Designing a minibinder against a nucleotidyltransferase domain-containing protein

The target was a nucleotidyltransferase domain-containing protein with this sequence: MKYKESYQRLLEKVLKLAEAYYKDRLISFVLFGSVARDSFRPDSDIDILIVAEPLPQGRIRRVEEFVNNVERQLEDDLRELEGQGIYPFLSPIFKTPEEVKRGSPLFLDMIYDAKILFDKGGFFRRYLEGLRERLKALGAKRVFRGSGWYWILKPDYRFGERIEL

Starting minibinder: MPAYRVVATLTDFDDDEVELEYDLDTDDVEVALEQFADLMERFARFAEENDLDLEVELQDNGGTVIAVFFSYGYRRYRRRRQ

All structures and binding effects described here were predicted by computation, and none was measured.

1. The substitution F36W decreased predicted affinity, and the starting design was kept. Like Phe36 before it, Trp36 in the binder's first helix rested against target Tyr150. Around it, however, binder Ala37 lost contact with Tyr150, and binder Glu34 and Met40 lost theirs with target Arg145. Despite new contacts elsewhere, the larger ring probably disturbed the seating of this helix.

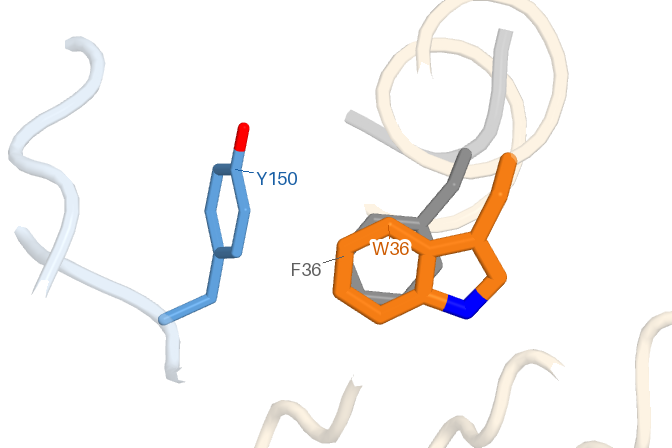
F36W beside target Tyr150, with the old side chain in gray, the new one in orange and the target in blue. These views use one predicted model apiece and draw its polar contacts as dashes; a bond that most other predictions lack is treated as absent in the text.

2. Together, D15A, A37E and F70R were predicted to weaken binding and were discarded. Binder Ala15 gave up a salt bridge to target Arg59, and binder Arg70 touched target Pro105 but no longer Leu106. Binder Glu37 formed a salt bridge with target Arg145, while those from binder Glu34 and Asp38 disappeared, so the added acid may merely have displaced its neighbors.

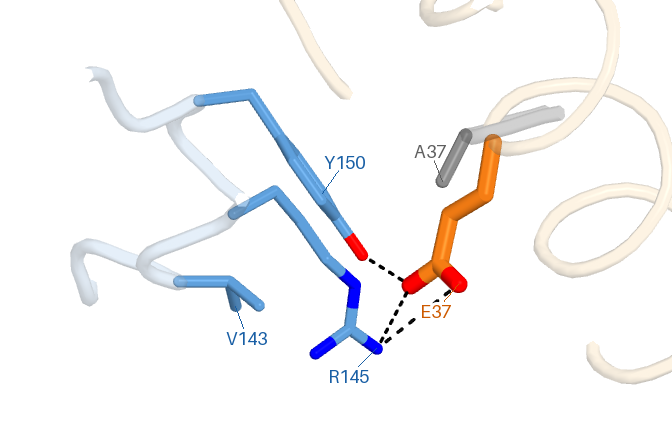
A37E with target Val143, Arg145 and Tyr150.

3. With F13I and A67R, predicted affinity decreased sharply, and neither was kept. The variant could not be placed reliably on the target. Previously, binder Phe13 had lain against target Ile60, and binder Ala67 had grazed target Tyr150, Trp151 and Ile152. A long, charged arginine may not have fitted there, although this trial could not separate the two substitutions.

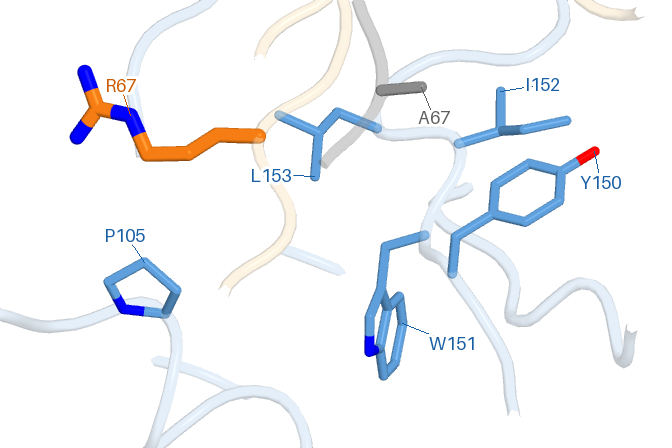
A67R overlaid on the earlier design's pose, with target Pro105 and Tyr150 through Leu153.

4. The combination of L33I, E41R and D60M was predicted to be very harmful and was dropped. No trustworthy complex emerged, leaving only the old contacts as clues. Binder Leu33 had touched target Ile152, binder Glu41 had paired with target Arg145, and binder Asp60 had hydrogen-bonded to target Tyr157 and the Gly160 backbone. Repulsion between arginines and the loss of those hydrogen bonds were both plausible causes.

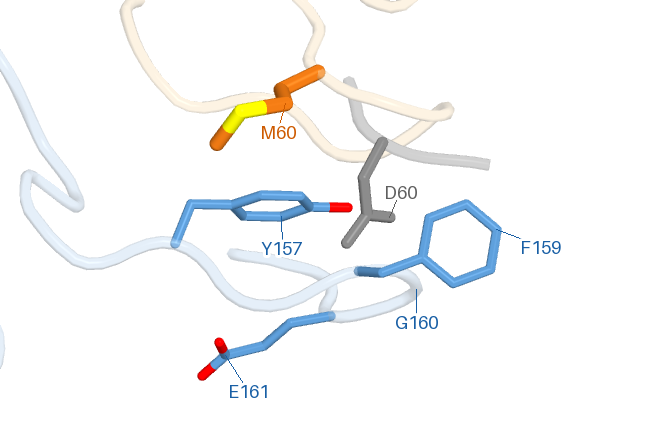
D60M with target Tyr157, Phe159, Gly160 and Glu161.

5. D14E and V29I left predicted affinity about the same, so the starting design remained the best design so far. Either acid at binder position 14 only brushed target Ile60. Binder Ile29 made fuller contact with target Tyr157 than the shorter valine had, without evident benefit.

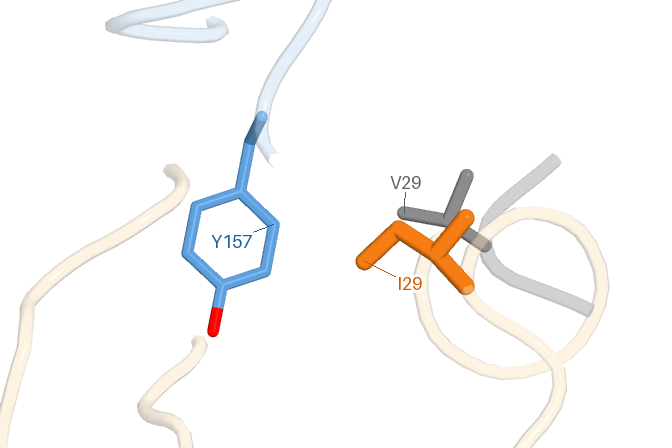
V29I beside target Tyr157.

6. As a group, E34Y, D38E and E55D were predicted to be harmless, but brought no gain and were not adopted. Binder Tyr34 lost the salt bridge to target Arg145, whereas binder Glu38 preserved its own. The shorter binder Asp55 scarcely reached target Pro105. The remaining acids on the helix may have been enough to satisfy Arg145.

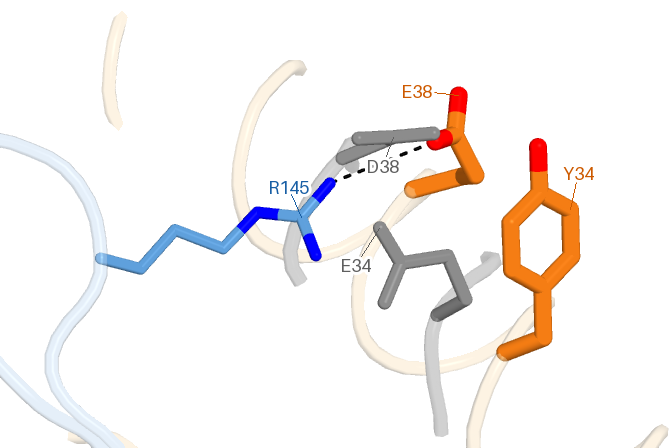
D38E and E34Y with target Arg145.

7. On its own, A67T was predicted to weaken binding greatly and was rejected. The variant had no dependable binding orientation. Ala67 lay between binder Ile66 and Val68, whose backbones hydrogen-bonded to those of target Leu153 and Trp151. Such strand pairing demands a close approach, and even the modest branch of threonine probably obstructed it. The same crowding could have accounted for trial 3.

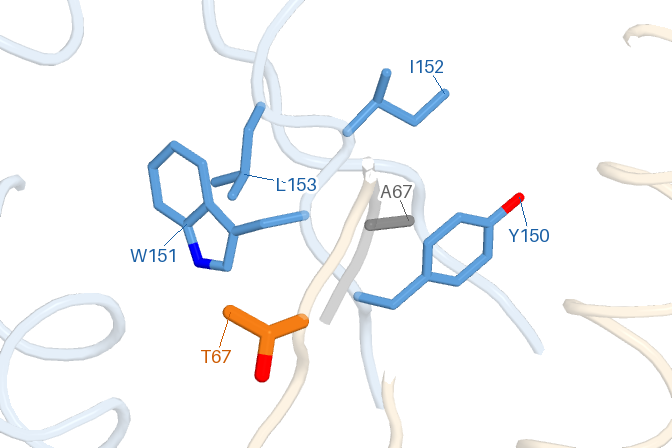
A67T overlaid on the earlier design's pose, with target Tyr150, Trp151, Ile152 and Leu153.

8. Introducing E41D, N61K and F70L decreased predicted affinity, and the starting design stayed. All three binder positions kept their target partners: Asp41 with Arg145, Lys61 with Phe159, and Leu70 with Pro105 and Leu106. Elsewhere, binder Glu34 lost its salt bridge to target Arg145, and binder Arg78 left target Val63. The contacts did not single out a cause.

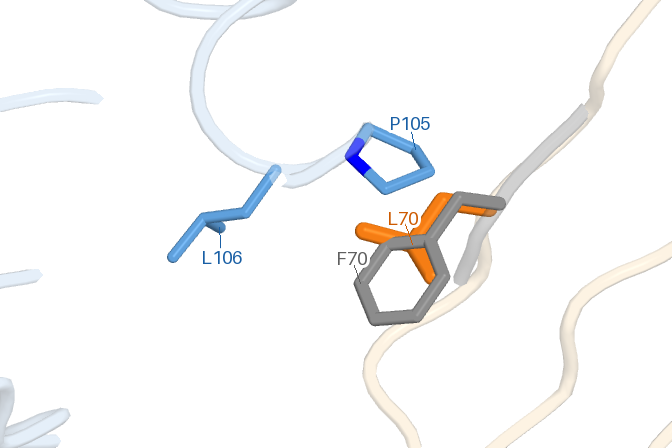
F70L with target Pro105 and Leu106.

9. Y74I was predicted to be neutral and was not carried forward. In the binder's second helix, Tyr74 had leaned on target Val63, while Ile74 leaned on target Arg59 instead. The exchange appeared to be roughly even.

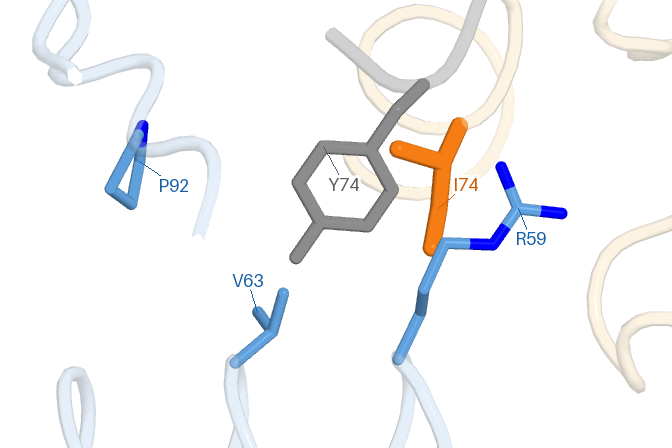
Y74I with target Arg59, Val63 and Pro92.

10. Y72I increased predicted affinity, and this variant became the best design so far. In a binder loop, Tyr72 had contacted target Ile93. Ile72 kept that partner and also reached target Phe32 and Leu106. A compact, branched hydrocarbon probably nestled into this nonpolar cluster better than a long ring with a polar hydroxyl.

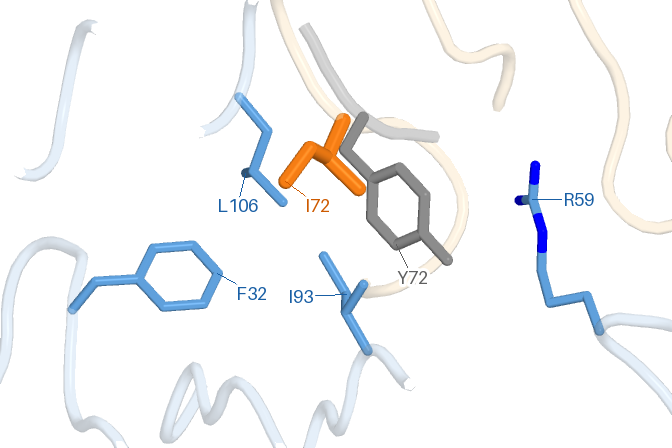
Y72I with target Phe32, Arg59, Ile93 and Leu106.

11. Added to the Ile72 design, F13W, A67T and R75K were predicted to be severely harmful and were abandoned. The new interface could not be modelled with confidence. Binder Phe13 had touched target Arg59, Ile60 and Val63, and binder Arg75 had formed a salt bridge with target Asp47. Given trial 7, A67T was the likely cause, so little could be learned about the other two.

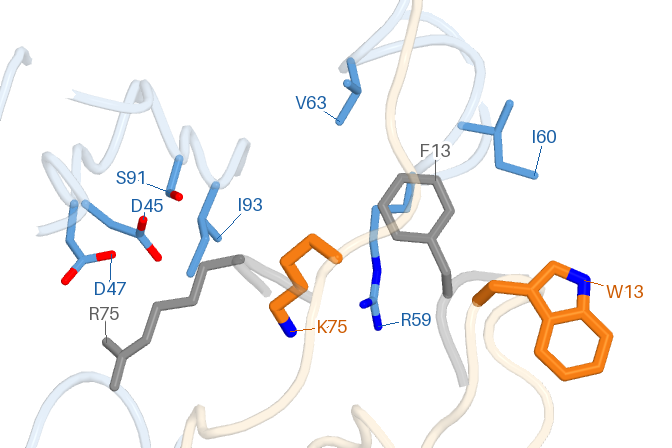
F13W and R75K overlaid on the earlier design's pose, near target Asp47, Arg59, Ile60, Val63 and Ser91.

12. The pair A3Y and F36L was predicted to weaken binding and was set aside. Binder position 3 still contacted target Phe159, and binder position 36 still contacted target Tyr150, so the contacts offered no clear explanation. Alongside trial 1, the result hinted that phenylalanine suited position 36, though Tyr3 could also have been responsible.

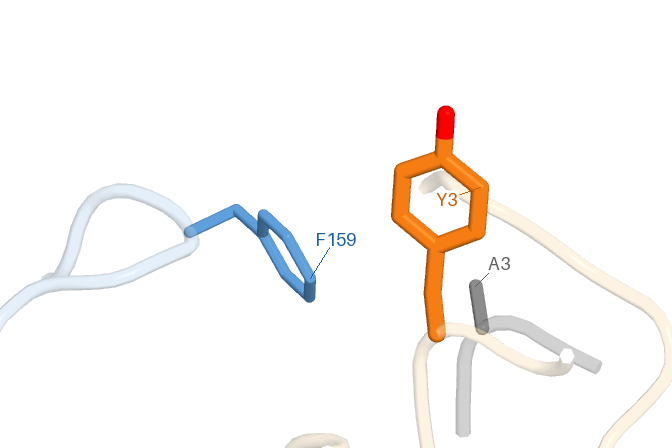
A3Y beside target Phe159.

13. Y4E, D15E and V68P produced a large decrease in predicted affinity and were not kept. No reliable bound arrangement was found. Binder Val68 had shared a backbone hydrogen bond with target Trp151, and proline, which lacks an amide hydrogen, probably disrupted that pairing. The other substitutions may have cost binder position 4 its aromatic contact with target Phe159, or position 15 its salt bridge to target Arg59.

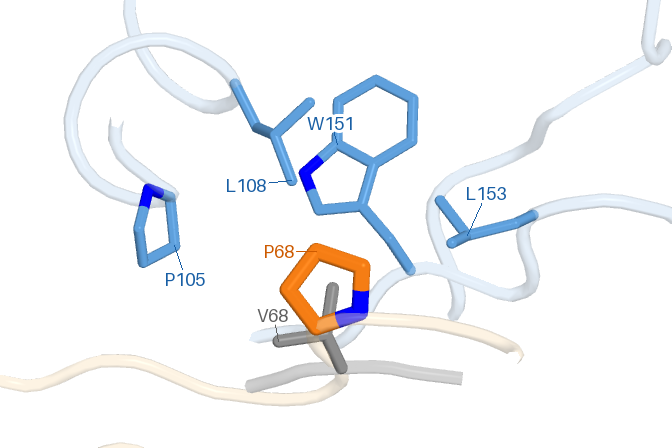
V68P overlaid on the earlier design's pose, with target Pro105, Leu108, Trp151 and Leu153.

14. Together, L33I and R75G were predicted to strengthen binding, and both joined Y72I in the best design so far. Binder Ile33 retained target Ile152 and added Tyr150. Binder Gly75 surrendered the salt bridge to target Asp47, while neighboring Tyr74 gained contact with target Val63. Better nonpolar packing may have outweighed the lost charge pair, but neither substitution was tested alone. The result also made L33I a less likely culprit in trial 4.

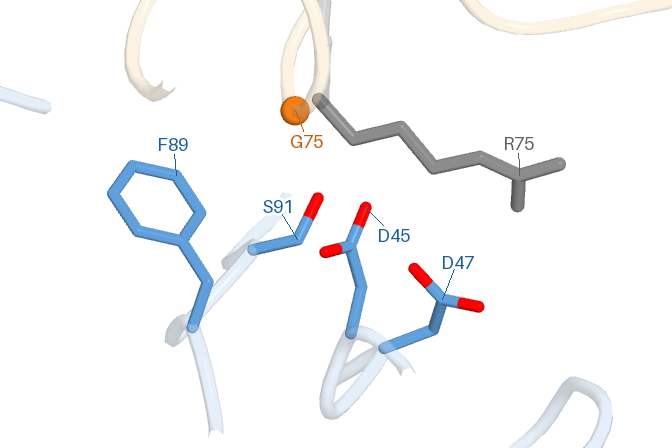
R75G with target Asp45, Asp47, Phe89 and Ser91.

15. With D12Y, A37M and D38E, predicted affinity decreased, and all were dropped. Binder position 12 stayed at the fringe of target Arg59, and binder Met37 touched target Arg145 and Tyr150 as alanine had. However, binder Glu34, Glu38 and Met40 no longer engaged Arg145, and binder Ile33 lost Tyr150. Since D38E had been tolerated in trial 6, crowding by methionine was a reasonable guess.

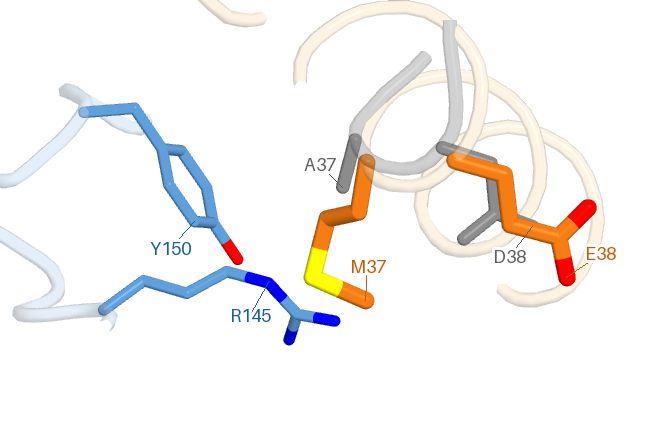
A37M and D38E with target Arg145 and Tyr150.

16. D14I and E41D made no appreciable difference to predicted affinity and were not retained. Binder Ile14 lay against target Ile60 as aspartate had, and binder Asp41 preserved the salt bridge to target Arg145. Binder Glu34 lost Arg145 and binder Gln82 lost target Phe89, apparently at little cost. This suggested that N61K or F70L had mattered more than E41D in trial 8.

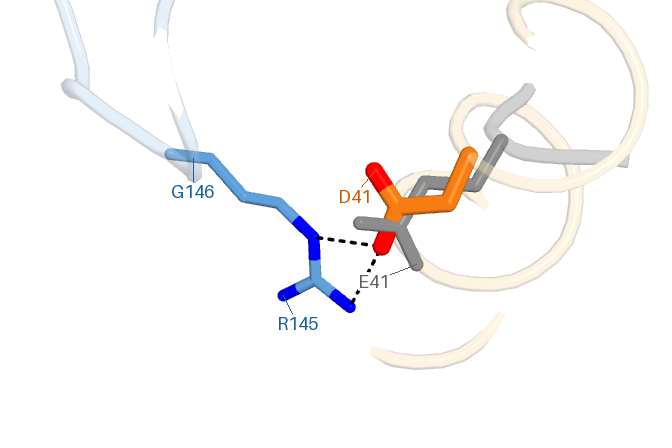
E41D with target Arg145 and Gly146.

17. The combination of D16T, E55I and Y74F was predicted to be helpful and was carried forward. Binder position 16 had no lasting target contact before or after. Binder Ile55 replaced a charge with a nonpolar group against target Pro105, which binder Val68 now also touched. Binder Phe74 kept target Arg59 and Val63 but left Ser91 and Pro92, while binder Phe13 traded packing against Arg59 and Val63 for a backbone hydrogen bond to Arg59. A better match to nonpolar surface may have helped, though no single substitution could be credited.

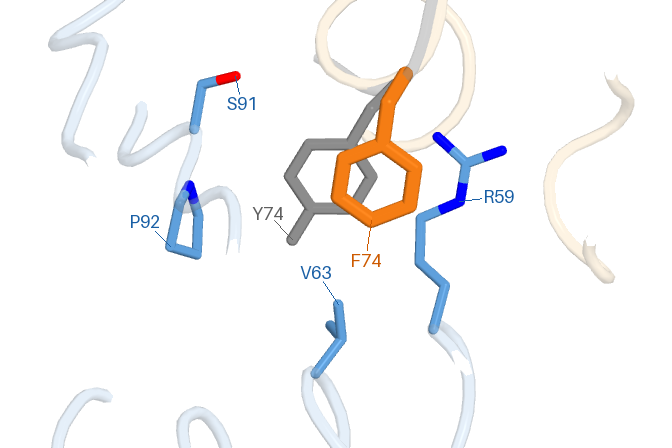
Y74F with target Arg59, Val63, Ser91 and Pro92.

Trial 17 gave the best design overall. It carried D16T, L33I, E55I, Y72I, Y74F and R75G, had a confidently modelled interface, and was predicted to bind far better than the start.

Final minibinder: MPAYRVVATLTDFDDTEVELEYDLDTDDVEVAIEQFADLMERFARFAEENDLDLIVELQDNGGTVIAVFFSIGFGRYRRRRQ

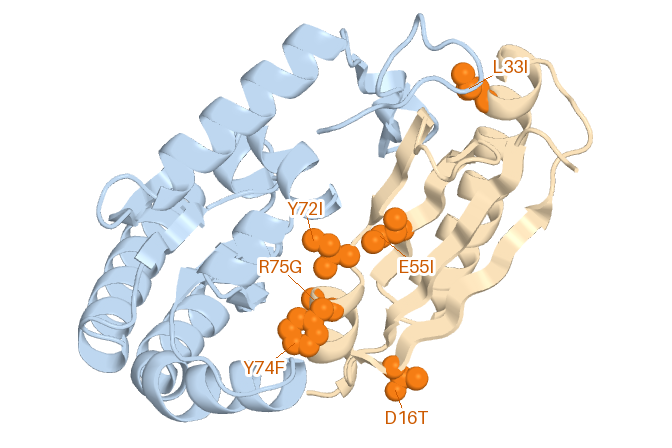
The final complex, with the target in pale blue, the binder in pale orange and side chains that differ from the start as orange spheres.

For this target, the predictions favored a binder strand whose Ile66 and Val68 paired with the backbone of target Leu153 and Trp151, with a small alanine at position 67. They also favored nonpolar side chains nearby, most clearly binder Ile72 against target Phe32, Ile93 and Leu106. Binder Phe36 on target Tyr150 and binder Phe70 on target Pro105 and Leu106 seemed worth keeping. Binder Ile33, Ile55, Phe74 and Gly75 were supported only as parts of combinations.

Among polar contacts, the favored designs kept acids at binder positions 38 and 41 facing target Arg145, binder Asp15 facing target Arg59, and binder Asp60 hydrogen-bonded to target Tyr157. The salt bridges from binder positions 34 and 75 appeared dispensable. The predictions argued most directly against enlarging binder positions 67 and 36 and, less certainly, against proline at 68, bulk at 37 or a positive charge at 41.